Fitting a minibinder to a sugar binding domain

An exposed leucine sits on a loop of our target, between a histidine and a tryptophan, with two helices of the starting binder gathered around it. The target is a glycosyl hydrolases family 2 sugar binding domain-containing protein from a Chloroflexota bacterium, possibly just one domain of it. The binder has 67 residues. All structures and outcomes here are predicted computationally, not measured by experiment.

Target sequence: MKPIELNDQWRFMRQDVPGSADYSQVSVHDHLWPTLSILKGEALKELVSDEGCVWLRQTFDMPANDECSTWWLEFAEPLQGKAWVNGKPLGGDNKQRFNVTAEVSMGSNLVVLCLDCPLYPDDDHTWRKASCVPYPCE

Starting binder: SRLRFSSPLRLLQYFLNYYHDVVTAGGEDIEEAIEFLGEAIDEYADDADMPEVVATLERMLQELREQ

A model of the two together, with the target as the first chain:
Amino acid sequence: MKPIELNDQWRFMRQDVPGSADYSQVSVHDHLWPTLSILKGEALKELVSDEGCVWLRQTFDMPANDECSTWWLEFAEPLQGKAWVNGKPLGGDNKQRFNVTAEVSMGSNLVVLCLDCPLYPDDDHTWRKASCVPYPCE
Amino acid sequence: SRLRFSSPLRLLQYFLNYYHDVVTAGGEDIEEAIEFLGEAIDEYADDADMPEVVATLERMLQELREQ
């Protein structure tokens, strides 16, 4: 099975006051949110450079799995915030990789991030780079 | 009643947050939201820098009317 890249399909919304709303739930209607693919350069920098937080939401499709695998949500950098998969909060001591095997299922899966701002975007926007990666069971 | 923001994108973020507050609050505020969004569309309709904002506002208005 191949890693599932999550880099370009994030739906994005800025929240100036952290905690003023909770957009982690599956039921949130995010279809009007702009995607990061249309937020470029200076506009994106403007939205993430002031204090506040940003919400990122993306669905991905998991194939039928005939093999025993564990699934890990892995970020290019330690997460500066919180994450959910299918409405379930992710925890643990490691903010760069999360075992999501229990949270994901065949078909459509939702990943949500709430990231603390300011973020310091580089040319590659590594602060939002993520993959869902399968590993063989023991 | 014109909102003052540094960019069209900041204005869009304001309206997205407003829209979500309305839809999570239940039905009582929907008529006021429809009037407010309609006024915003009228205010920005002729602004060449705001086509994405206006398009999103029109979509929000359509969805509220379908409630």
């Amino acid at each position: 099975m191949k890693p599932i890249e999550l880099n370009d399909q994030w739906r994005f919304m800025r929240q100036d006051v952290p905690g003023s709303a909770d957009y982690s739930q599956v039921s949130v209607h995010d279809h009007l949110w702009p995607t990061l693919s249309i937020l470029k350069g200076e506009a994106l920098k403007e939205l993430v450079s002031d204090e506040g937080c940003v919400w990122l939401r993306q669905t991905f499709d998991m194939p039928a799995n005939d093999e025993c695998s564990t699934w890990w949500l892995e970020f290019a950098e330690p997460l500066q915030g919180k994450a959910w998969v299918n409405g379930k909060p992710l925890g643990g001591d490691n903010k760069q990789r999360f075992n999501v095997t229990a949270e994901v299922s065949m078909g459509s899966n939702l990943v949500v991030l709430c990231l603390d701002c300011p973020l310091y975007p580089d040319d590659d926007h590594t602060w939002r780079k993520a993959s869902c990666v399968p590993y063989p069971c023991e | 009643s014109r909102l003052r923001f540094s960019s069209p994108l900041r204005l869009l973020q304001y309206f997205l947050n407003y829209y979500h507050d309305v839809v999570t609050a239940g039905g009582e505020d929907i008529e006021e939201a429809i009037e407010f969004l309609g006024e915003a569309i009228d205010e920005y309709a002729d602004d060449a820098d705001m086509p994405e904002v206006v398009a999103t506002l029109e979509r929000m208005l359509q969805e509220l009317r379908e409630q």

That leucine is the target's Leu32. Its site also includes a strand bearing Met13 and Arg14, and a helix bearing Glu46 and Leu47. Every substitution below is in the binder, and the residues it contacts are the target's.

Problem: Binder Gln13 hydrogen bonds to the backbone of target Arg14, while His20 rests on Met13 and hydrogen bonds to Trp33. What does Q13N+H20N do?

Solution: The calculation finds no real difference, so the starting design stays. Asn13 keeps the backbone bond. Asn20 keeps the Trp33 bond and trades Met13 for Tyr23 and the His29 backbone. Asparagine seems able to cover both polar jobs.

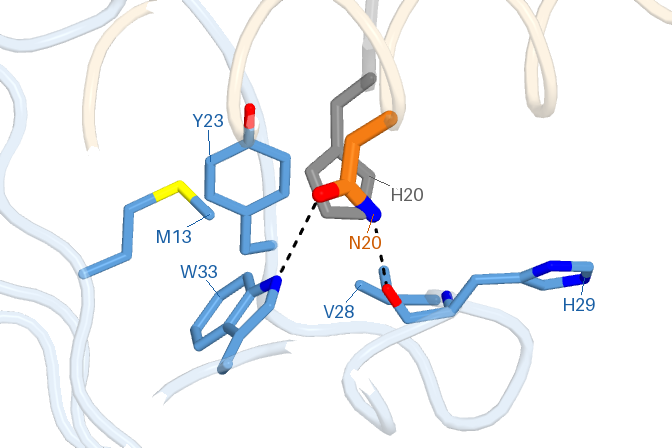
H20N near target Met13, Tyr23, His29 and Trp33, with the old side chain gray, the new one orange and target residues blue. Here and below, any dashes link polar atoms that lie close in one sampled model; some don't hold up in repeat predictions, and the text doesn't count them.

Problem: Binder Ser6 hydrogen bonds to Glu46, Leu12 touches Pro34, Leu16 lies against Met13, Leu32, Trp33 and Pro34, and Tyr19 meets Leu32. How does S6D+L12V+L16G+Y19E fare?

Solution: It is predicted to destabilize the complex, and no reliable pose emerges. Glycine removes a central hydrophobic side chain and aspartate could repel Glu46, but the four effects cannot be separated.

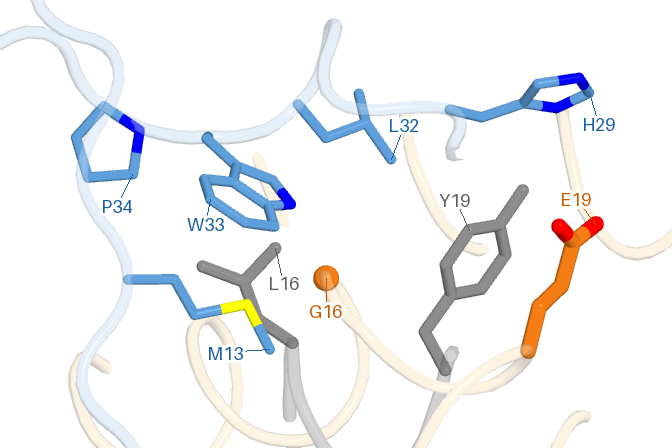
L16G and Y19E, laid onto the earlier pose, near target Met13, Leu32, Trp33 and Pro34.

Problem: Binder Ser7 hydrogen bonds to Glu46 and Glu63 to His31, while Leu12 and Leu16 cover the patch around Pro34. What about S7P+L12K+L16M+E63Y?

Solution: The calculation strongly disfavors this candidate and cannot place it with confidence. Putting a charge on the hydrophobic patch while altering two hydrogen bonding residues may be too much.

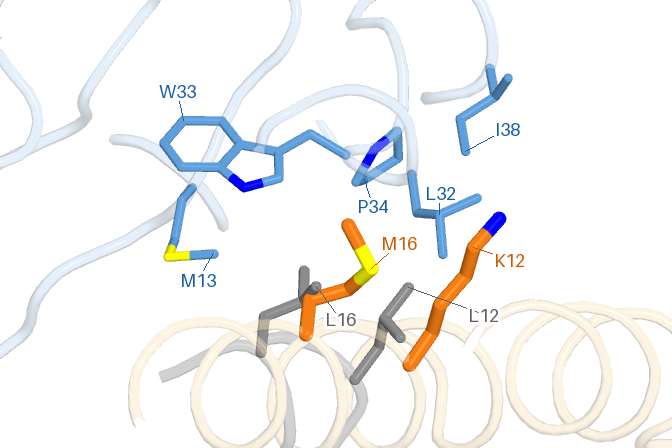
L16M and L12K beside target Met13, Leu32, Trp33, Pro34 and Ile38.

Problem: Binder Ser6 bonds to Glu46, and Leu9 nestles against Leu39, Ala43 and Leu47. What follows from S6A+L9M?

Solution: The pair is predicted to stabilize the complex greatly and becomes the running best. Ala6 has no lasting contact, and Met9 touches only Leu39 and Ala43. Flexible methionine may fit that surface more comfortably, but the contacts do not explain so large a gain.

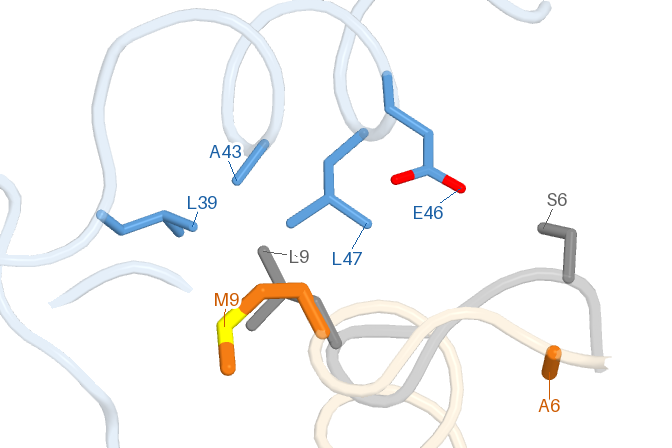
L9M and S6A with target Leu39, Ala43, Glu46 and Leu47.

Problem: Binder Arg10 now forms salt bridges with Glu46 and Asp50 and bonds to the Glu46 backbone. Leu16 sits on Met13, Leu32 and Trp33. How does R10K+L16Y compare?

Solution: It is computed to be highly unfavorable, with no trustworthy pose. Lysine keeps the charge but offers fewer ways to hydrogen bond, and tyrosine may crowd the leucine's niche. Either could be responsible.

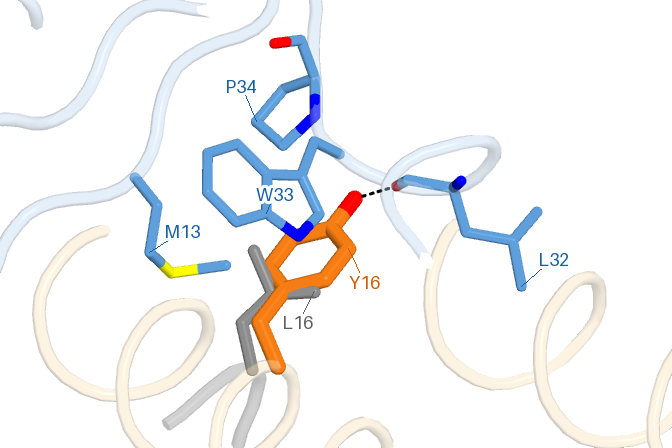
L16Y among target Met13, Leu32, Trp33 and Pro34.

Problem: Binder Ser7 and Glu63 hydrogen bond to Glu46 and His31, respectively. What is the effect of S7M+E63L?

Solution: The calculation disfavors it. Met7 finds no steady partner, and Leu63 only grazes His31 and Leu32. Two hydrogen bonds disappear with little packing in return, which probably accounts for the loss.

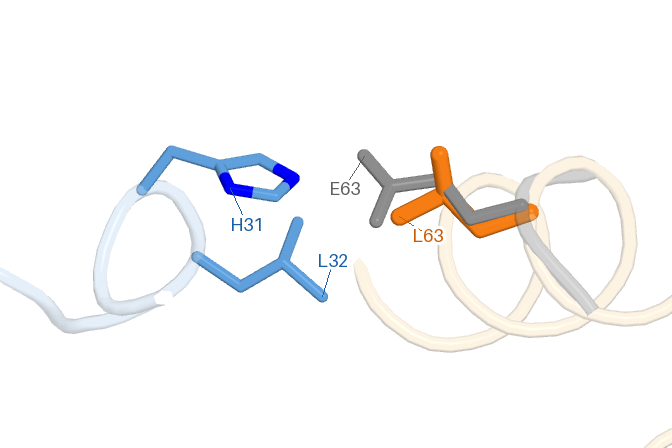
E63L next to target His31 and Leu32.

Problem: Binder Glu52, on the third helix, has no consistent contact with the target. What happens with E52Y?

Solution: This substitution is computed to be favorable and joins the running best. Tyr52 settles against Pro34 and Ile38, probably extending the hydrophobic interface with its ring. The gain comes even though binder Arg10 loses its salt bridge to Glu46.

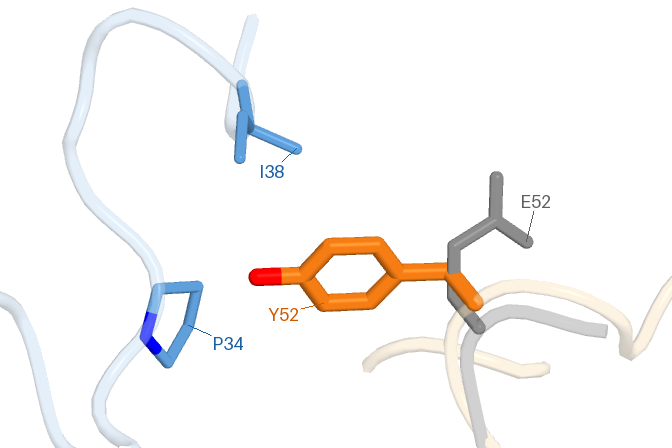
E52Y beside target Pro34 and Ile38.

Problem: Binder Ala6 has no steady partner, Leu12 touches Pro34, Asn17 bonds to the Arg14 backbone, and Met60 lies on Leu32. Where does A6V+L12Y+N17L+M60L lead?

Solution: It is predicted to destabilize the complex sharply. Tyr12 adds a bond to the Leu32 backbone and Leu60 still meets Leu32, but Leu17 swaps its hydrogen bond for contact with Met13. Binder Arg10 loses its backbone bond too, and Gln13 leaves Phe12 and Leu47. The new packing apparently cannot offset these losses.

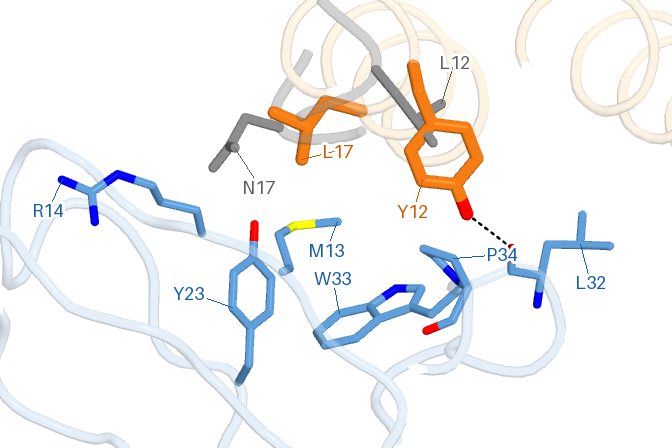
N17L and L12Y near target Met13, Arg14, Leu32, Trp33 and Pro34.

Problem: Binder Met60 presses on target Leu32. What does M60A do alone?

Solution: The result is computed to be very unfavorable. Ala60 hardly reaches Leu32. Binder Arg10 again loses its backbone bond, and Gln13 its contacts with Phe12 and Leu47. Methionine may both cover Leu32 and help seat the first helix.

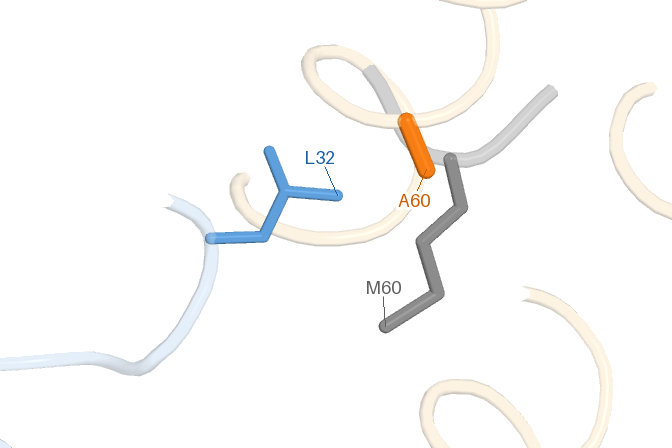
M60A facing target Leu32.

Problem: Binder Tyr52 covers Pro34 and Ile38, and Arg59 leans on Leu32. How does Y52L+R59N do?

Solution: The pair is disfavored by the calculation. Asn59 still touches Leu32, whereas Leu52 loses Pro34 and just brushes Ile38. The missing ring is the likelier cause, though it is not isolated here.

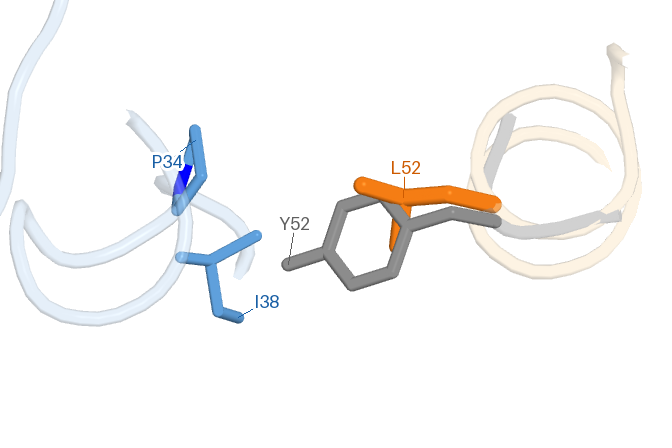
Y52L with target Pro34 and Ile38.

Problem: Binder Met9 rests on Leu39 and Ala43, while Arg10 pairs with Asp16 and Asp50 and bonds to the Glu46 backbone. What comes of M9F+R10F?

Solution: A large destabilization is predicted. The binder shifts, Phe9 moves to Arg14, and Phe10 has no stable contact. Phenylalanine cannot form salt bridges, so the acidic cluster probably stops holding this end in place.

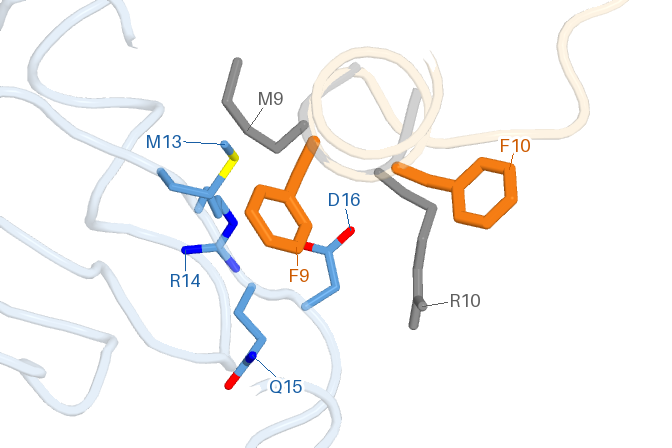
M9F and R10F, with the old binder laid onto the new pose, near target Met13, Arg14, Gln15 and Asp16.

Problem: Binder Arg10 engages the acidic cluster, and His20 touches Met13 and Tyr23 while bonding to Trp33. What about R10K+H20F?

Solution: This candidate is heavily disfavored by the calculation, and its pose is uncertain. Phenylalanine cannot make the Trp33 hydrogen bond. Both candidates with Lys10 fare badly, which casts suspicion on lysine, but each carries another substitution.

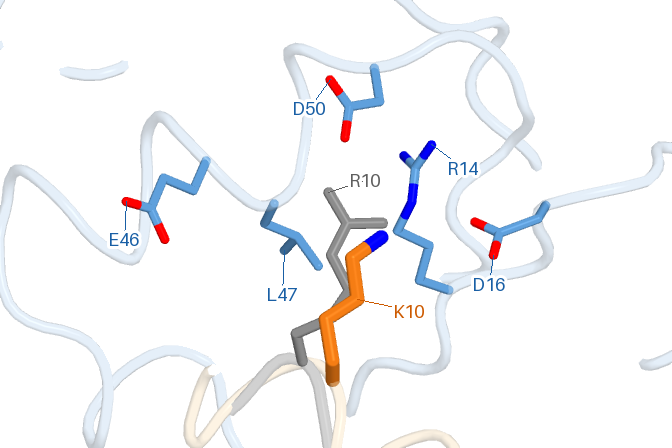
R10K among target Arg14, Asp16, Glu46, Leu47 and Asp50.

Problem: Binder Asn17 bonds to the Arg14 backbone, and Tyr52 lies across Pro34 and Ile38. How does N17H+Y52K compare?

Solution: It is computed to be unfavorable. His17 keeps the backbone bond and adds Met13, Gln15 and Tyr23, but binder His20 loses Met13 and its Trp33 bond. Lys52 reaches only Ile38. Competition between the histidines and the loss of Pro34 are both plausible costs.

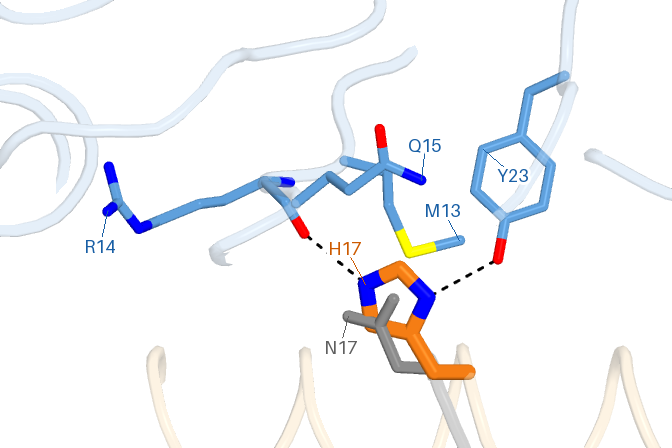
N17H near target Met13, Arg14, Gln15 and Tyr23.

Problem: Binder Tyr19 sits against Leu32. What does Y19W change?

Solution: The predicted stability is about the same, so the running best stands. Trp19 keeps Leu32 and also touches His31. Either aromatic ring seems adequate here.

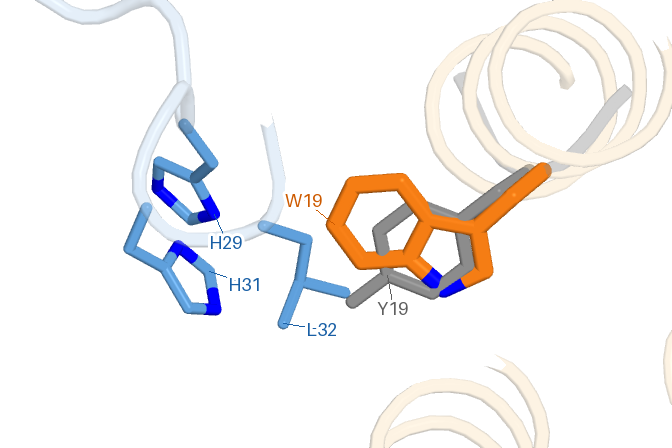
Y19W beside target His29, His31 and Leu32.

Problem: Binder Tyr19 and Arg59 both touch Leu32, while Val23 and Tyr44 have no regular target contact. What does Y19W+V23L+Y44R+R59E do?

Solution: The calculation favors it, and all four substitutions enter the running best. Trp19 and Glu59 stay on Leu32, and Leu23 and Arg44 make no steady contact. Binder Arg10 regains its Glu46 salt bridge as Ser7 loses its bond there. Since Y19W alone is neutral, the gain probably involves the other substitutions, though the contacts do not show how.

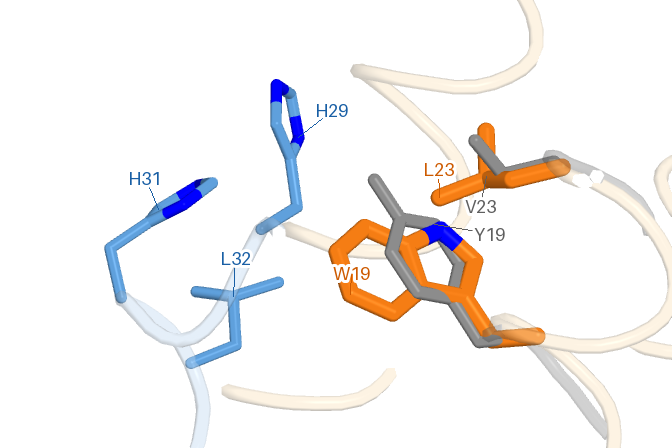
Y19W and V23L near target His29, His31 and Leu32.

Problem: Binder Leu12 touches Pro34, and Gln13 meets Phe12, Arg14 and Leu47 while bonding to the Arg14 backbone. Asp21 skims Tyr23, and Glu63 bonds to His31. What is the effect of L12N+Q13M+D21V+E63F?

Solution: It is predicted to destabilize the complex severely, leaving no dependable pose. Two hydrogen bonding side chains turn nonpolar and a hydrophobic one turns polar, so several mismatches may add up.

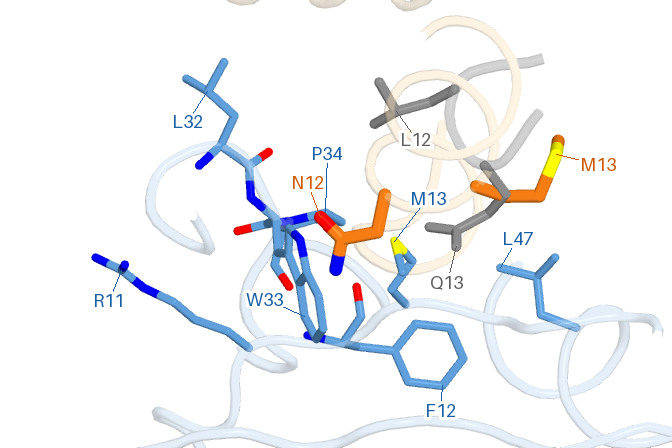
Q13M and L12N, laid onto the earlier pose, near target Phe12, Met13, Pro34 and Leu47.

The best design overall carries S6A+L9M+Y19W+V23L+Y44R+E52Y+R59E. The calculation strongly favors it over the start and models its interface with confidence.

Final binder: SRLRFASPMRLLQYFLNYWHDVLTAGGEDIEEAIEFLGEAIDERADDADMPYVVATLEEMLQELREQ

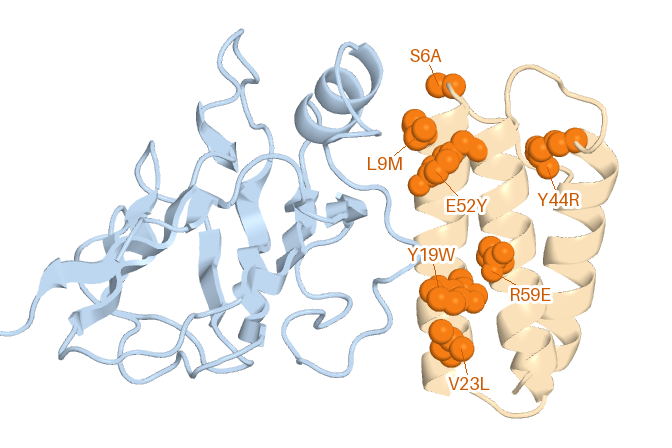
The final complex, with the target pale blue, the binder pale orange and side chains that differ from the start as orange spheres.

The predictions favor hydrophobic cover over the target's Leu32 to Pro34 stretch. That means leucines at binder positions 12 and 16, an aromatic ring at 19, methionine at 60, and tyrosine at 52 reaching both Pro34 and Ile38. Methionine at 9, introduced together with Ala6, suits target Leu39 and Ala43.

Around that patch, they favor polar partners: binder Arg10 for Asp16, Glu46 and Asp50, hydrogen bonding side chains at 13 and 17 for the Arg14 backbone, histidine or asparagine at 20 for Trp33, and Glu63 for His31. They advise against shrinking Met60 to alanine. They also weigh against replacing Arg10, Leu16 or Tyr52, or making the polar partners nonpolar, although that evidence comes from combined substitutions.